A protein surface that sets hydrophobic side chains beside charged ones poses a chemical problem: a binder must displace water from the first kind without leaving the second buried and unpaired. The site considered here belongs to a bacterial thioredoxin peroxidase, and the binder is a 67-residue miniprotein. All structures and outcomes below are computed predictions, and none comes from an experiment.

Target sequence: MLKKGSIAPDFELKATPDQNIKLKDFLGKNVILAFYPADWSPVCSDQMALYNEMLKYFTKHNAQIFGVSVDSSWCHLAFQQDRKLHFPLLADFEPKGEISKAYGVYDEEAGESKRALFVIDKEGKIAWSYLSPKGINPGADGILDALEELK

Starting binder: NERAEIRELIASLKAFLVAVKNAPPEKPPPGPIPETSEWGPRGQRRTKATLVAQIKRLIARFERKLQ

In silico complex, binder last:
């Protein structure tokens, strides 16, 4: 996986079926990338719900969070609406896992993204990264530590 | 001010903690439960205890910021 000090690979991914997000459009803001295996699983659901509760604190630190998985944008839309998530989920769908591979967090055996966190600073550099052990919710503490240091 | 924002976040996290603890038990999908399942032998979600612990740590973290 990519480490602190690396330039974050750029991307353009669907946030909704009709809307794309480009990473480079977020220069000047901190960016949190939460890579996860799949929508709807209990671990992913708990993780996303926790980050949803933290959104005001992320915004206070000039930070935008994105979830990233190989699910399609239609699957993400349904998951967001059902779970009332107020941050974008990006579709690393086609080419499958291309962005997960660029960040070094694609699980080739599972055909899904690993559970991994990146905090990217205002200049587009990785300030902190974490690869979660399989099946373990990484929580928010590492993200908060990284954001507080970037102040 | 910043202290008031931190107090509001603590209150929100405490409310979230109560909602998670009080959520009704979920049933796993029908069929065999694989060894790597996120479901315990009584149909409990294996991740619920982890989420509770994470919320408690965040509450404590923000309470320390008010000291």
């Amino acid at each position: 996986m990519l480490k602190k000090g690396s330039i974050a690979p750029d991307f353009e991914l669907k946030a909704t079926p009709d809307q794309n997000i480009k990473l480079k459009d977020f220069l000047g803001k901190n960016v949190i990338l939460a890579f996860y295996p799949a929508d709807w699983s209990p671990v992913c659901s708990d993780q996303m719900a926790l980050y949803n509760e933290m959104l005001k604190y992320f915004t206070k630190h000039n930070a935008q969070i994105f979830g990233v998985s190989v699910d399609s944008s239609w699957c993400h839309l349904a998951f967001q609406q059902d779970r009332k998530l107020h941050f974008p989920l990006l579709a690393d769908f086609e080419p499958k896992g291309e962005i997960s591979k660029a960040y070094g967090v694609y699980d080739e055996e599972a055909g899904e993204s690993k559970r991994a966190l990146f905090v990217i600073d205002k200049e587009g550099k990785i300030a902190w990264s974490y690869l979660s052990p399989k099946g373990i919710n990484p929580g928010a503490d590492g993200i908060l530590d990284a954001l507080e240091e970037l102040k | 001010n910043e202290r008031a924002e931190i107090r509001e976040l603590i209150a929100s996290l405490k409310a979230f903690l109560v909602a998670v603890k009080n959520a009704p038990p979920e049933k796993p999908p029908p069929g065999p439960i694989p060894e790597t399942s996120e479901w315990g032998p009584r149909g409990q979600r294996r991740t619920k205890a982890t989420l509770v612990a994470q919320i408690k740590r965040l509450i404590a973290r923000f309470e320390r910021k008010l000291q």

The binder meets the target with two helices and the loop between them. Mutations always refer to the binder, and each design is built on, and compared with, the best design so far.

The first design carries E2G, removing a helix 1 glutamate that rests against target K60. Predicted affinity rises, and the mutation is kept. Glycine makes no lasting contact, but binder E26 gains a salt bridge to target R83, while binder R45 loses one to target D46. These distant shifts do not clearly explain the gain.

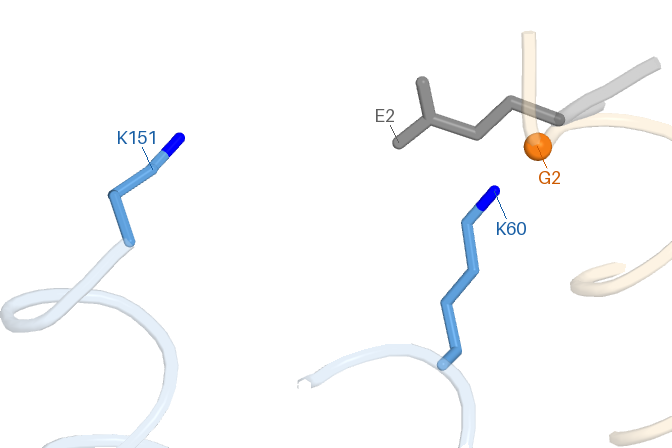
E2G near target K60 and K151, with the old side chain in gray, the new residue in orange and the target's residues in blue. In every panel, a dashed line is a polar contact in that particular model; the discussion ignores those that don't recur across predictions.

Q54M, L58Q and K65V all lie in helix 2. The original residues, respectively, hydrogen-bond to target N137, touch target L50 and pair with target E148. Predicted affinity falls sharply. Methionine lies along target N137 to G139, glutamine hydrogen-bonds to target D141, and valine has no steady partner. Losing both a hydrophobic contact and a salt bridge probably outweighs the new interactions.

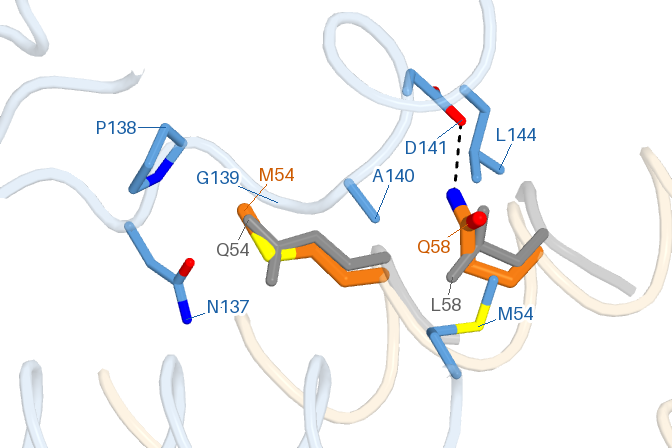
Q54M and L58Q with target M54, N137 to D141, and L144.

Next come R61Y and F62V in the same helix. The arginine forms salt bridges with target D141, D145 and E148, and the phenylalanine sits against target M54, Y57 and L144. The pair is predicted to be strongly deleterious. Tyrosine hydrogen-bonds to target D145 and the L144 backbone but offers no positive charge, while valine only grazes target M54. Either loss could account for the result.

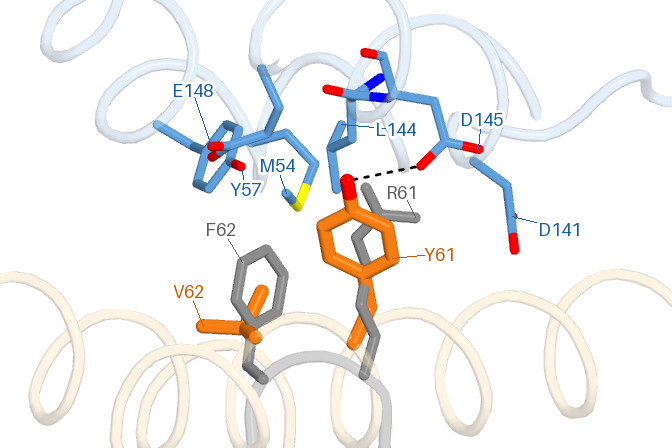
R61Y and F62V with target M54, Y57, D141, L144, D145 and E148.

S12R replaces a helix 1 serine hydrogen-bonded to target E53, T36S alters a loop residue with no steady contact, and T47H replaces a helix 2 threonine touching target P42, V43 and D46. The combination is predicted to be neutral and is set aside. Arginine pairs with target E53, and histidine hydrogen-bonds to target D46 but gives up V43. The effects may be small or may cancel.

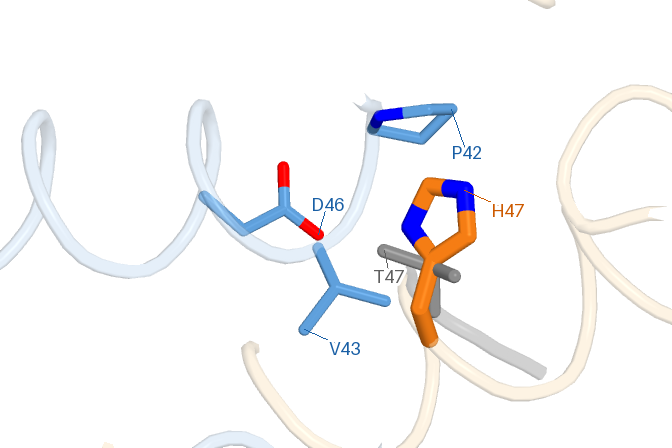
T47H beside target P42, V43 and D46.

E38Y changes a loop glutamate lying against target P42 and V43, and L58H changes the leucine on target L50. Predicted affinity falls steeply. Tyrosine retains only the target P42 contact. Histidine reaches more of the target, hydrogen-bonding to D141 and the A140 backbone, but burying a polar ring may cost more than those bonds repay. The loop mutation could also be responsible.

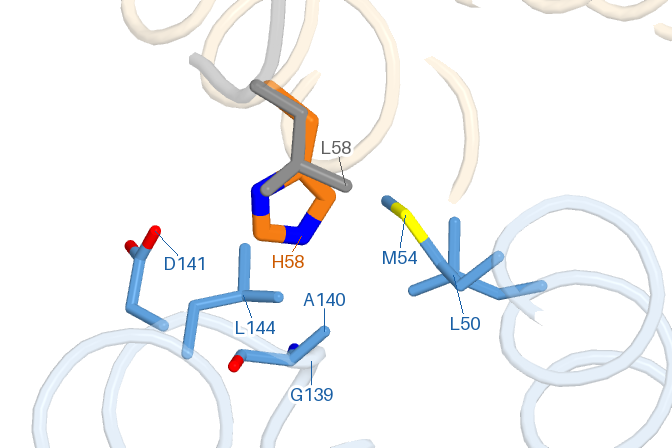
L58H among target L50, M54, A140, D141 and L144.

G40S alters a loop position without a steady partner, while Q54L removes the glutamine hydrogen-bonded to target N137. Together they are predicted to be beneficial, and both join E2G in the best design so far. Leucine rests against target N137 and G139, and serine makes no lasting contact. Leucine may cover this target loop at a lower cost in shedding water, though serine could contribute by shaping the binder's own loop.

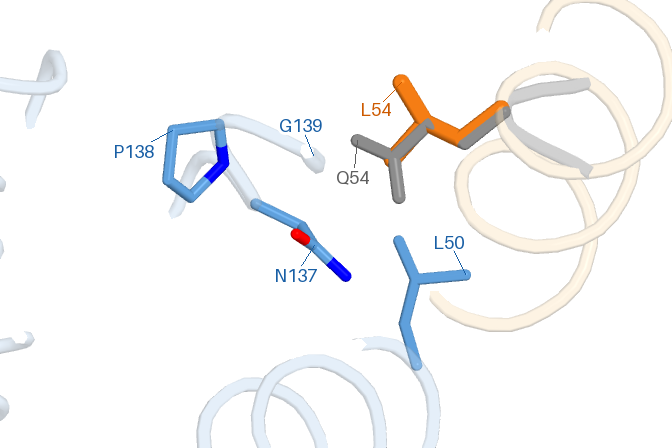
Q54L with target L50, N137, P138 and G139.

The next design combines E5L, K48L and F62S. Binder E5, in helix 1, pairs with target K60, binder K48 in helix 2 brushes target D46, and binder F62 covers target M54, Y57 and L144. Predicted affinity falls. The leucine at position 5 touches target Y57 and K60, the one at 48 remains marginal, and the serine loses contact. Uncovering the hydrophobic patch is a likely cause, alongside the lost salt bridge.

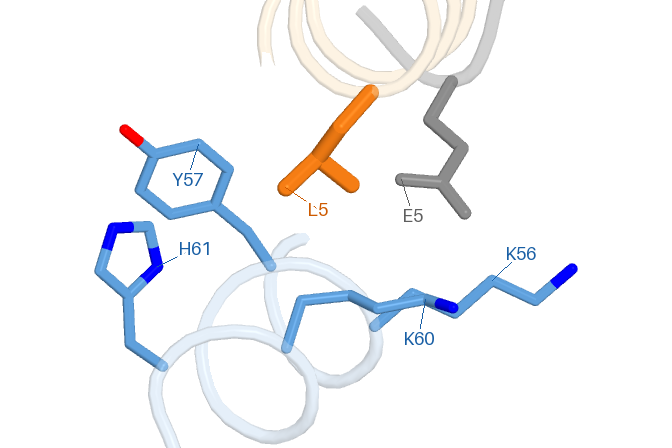
E5L near target K56, Y57, K60 and H61.

L13F, F16I and L51F exchange one hydrophobic shape for another. In helix 1, binder L13 skims target E53 and M54, and binder F16 covers target A49, L50 and E53. In helix 2, binder L51 meets target D46 and L50. The result is a large fall in predicted affinity. Both new phenylalanines reach target L50, but isoleucine holds only target E53. Shape therefore seems to matter as well as hydrophobicity.

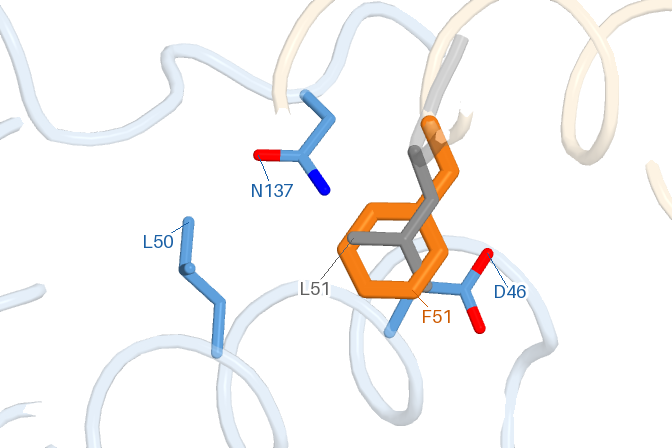
L51F with target D46, L50 and N137.

F16N, L51H and L58N put polar side chains at three positions that touch target L50. This is predicted to be deleterious. Histidine keeps the leucine's partners, but both asparagines leave target L50, with position 16 touching only target E53 and position 58 only target M54. Short amides are probably poor covers for this nonpolar surface.

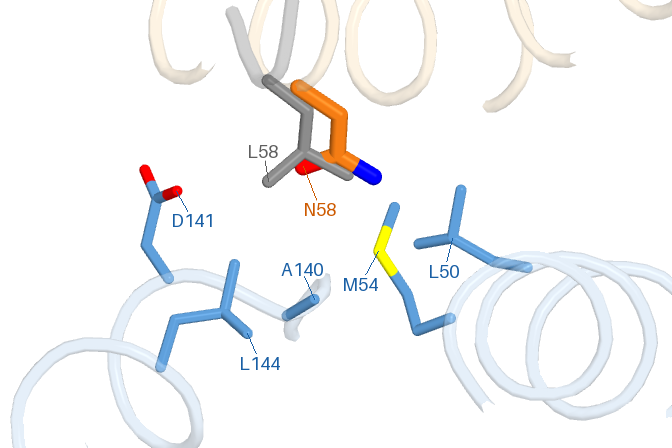
L58N among target L50, M54, A140, D141 and L144.

E5A removes the glutamate paired with target K60, and L51N replaces the leucine spanning target D46 and L50. Predicted affinity falls. Alanine finds no partner, while asparagine hydrogen-bonds to target D46 and lets go of L50. The new bond apparently cannot make up for the lost salt bridge and nonpolar contact.

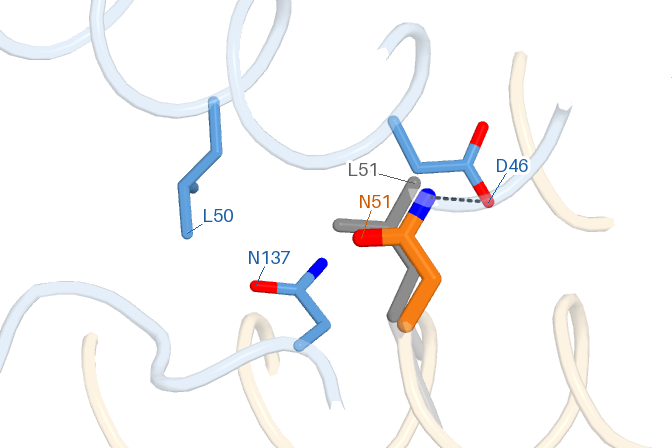
L51N beside target D46, L50 and N137.

G2E, made alone, restores glutamate where glycine scarcely reaches target K60. Predicted affinity is essentially unchanged, so glycine stays. The glutamate forms a salt bridge with that lysine, but ion pairs at an interface's edge often add little because water competes for them. Glycine's earlier advantage may depend on the surrounding sequence.

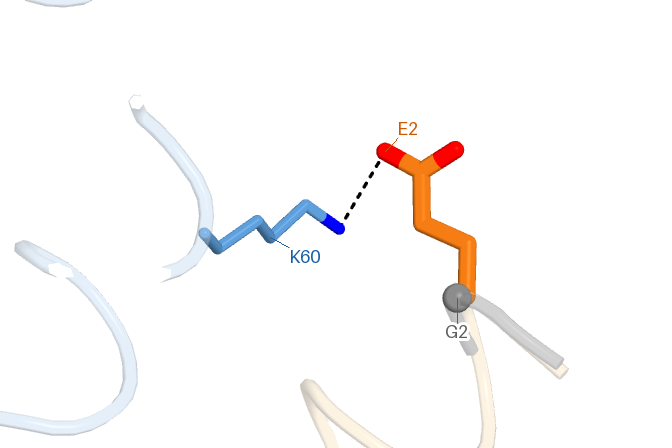
G2E beside target K60.

F16R replaces the ring over target A49, L50 and E53, and L58Y enlarges the leucine touching target L50 and A140. These mutations are predicted to be deleterious. Arginine pairs with target E53 but abandons the nonpolar contacts. Tyrosine touches a wider area and hydrogen-bonds to target A140 and D141, yet binder L51 loses target L50. Poorer packing around that target leucine is a plausible cause.

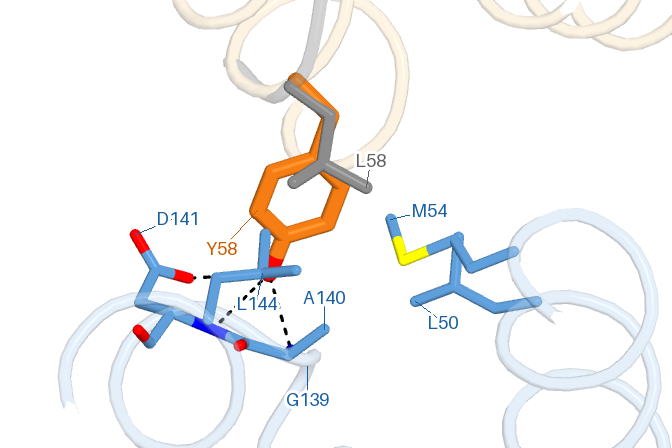
L58Y among target L50, M54, A140, D141 and L144.

L54M changes the leucine against target N137 and G139, and R61T shortens the arginine bridging target D141, D145 and E148. Predicted affinity falls a long way. Methionine preserves the leucine's contacts, whereas threonine has no steady partner. This points to the lost salt bridges, although neither mutation is tested alone.

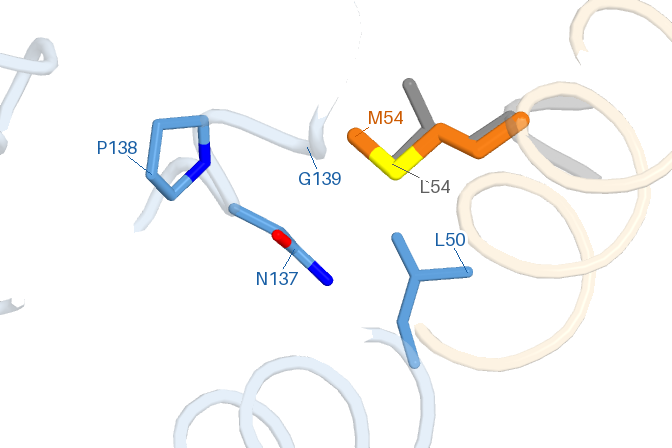
L54M with target L50, N137, P138 and G139.

L51F now appears by itself, replacing the leucine on target D46 and L50. It is predicted to be deleterious. Phenylalanine keeps both partners, but binder E38 loses its packing against target V43, as does binder T47 against target D46. The larger ring probably nudges nearby parts of the interface apart.

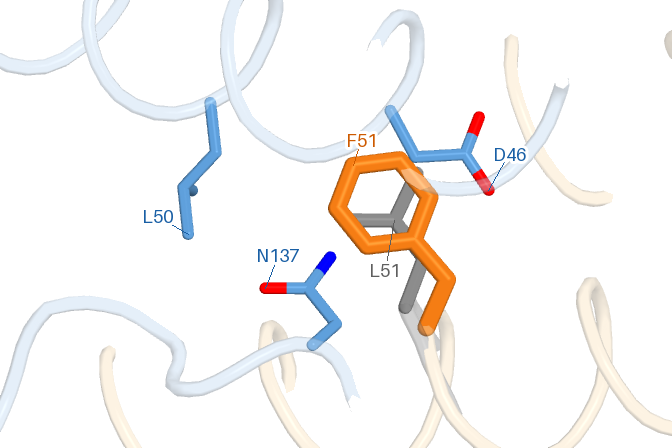
L51F beside target D46, L50 and N137.

E5D shortens the partner of target K60, and F62V shrinks the side chain over target M54, Y57 and L144. Predicted affinity falls sharply. Aspartate maintains the salt bridge, while valine makes only glancing contact with target L144. The missing ring is the likelier cause, consistent with the other designs that remove it.

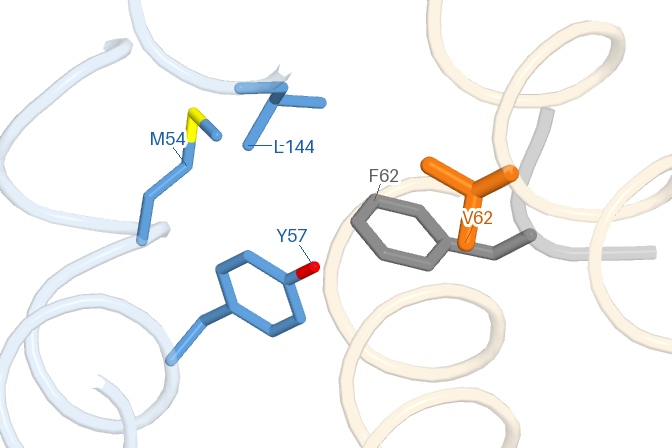
F62V with target M54, Y57 and L144.

Another design combines G2E with P25F in the loop and Q44L in helix 2. The glycine just brushes target K60, and neither the proline nor the glutamine has a steady contact. Predicted affinity rises, and all three mutations are kept. Glutamate pairs with target K60, leucine settles against target P42, and phenylalanine has no lasting partner. Since G2E alone is neutral, the added cover on target P42 is a reasonable explanation, though P25F may act indirectly.

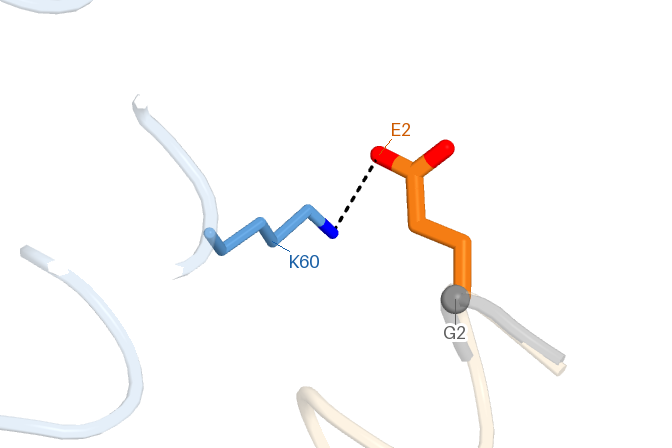
G2E next to target K60.

This design is the best overall, with predicted affinity far above that of the start. It carries P25F, G40S, Q44L and Q54L, and position 2 is glutamate again.

Final binder: NERAEIRELIASLKAFLVAVKNAPFEKPPPGPIPETSEWSPRGLRRTKATLVALIKRLIARFERKLQ

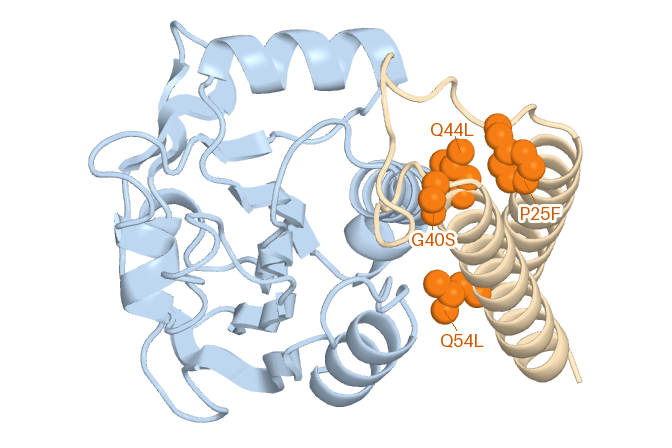
The final complex, with the target in pale blue, the binder in pale orange and the side chains that differ from the start as orange spheres.

The predictions favor a binder with a closely fitted hydrophobic center: phenylalanine at 16 and leucines at 51 and 58 around target L50, and phenylalanine at 62 over target M54, Y57 and L144. Beside this center they favor positive charge, particularly arginine at 61 facing target D141, D145 and E148, with binder R57 and K65 adding salt bridges. Leucines at 44 and 54 appear to suit target P42 and the target loop around N137, while glutamates at 2 and 5 face target K60, the one at 2 being dispensable.

Most of these preferences are inferred from mutations made in groups. With that caution, the predictions argue against shrinking positions 16 or 62, removing the charge at 61, enlarging 51 to phenylalanine, or placing polar side chains in the hydrophobic center, even when they bring new hydrogen bonds.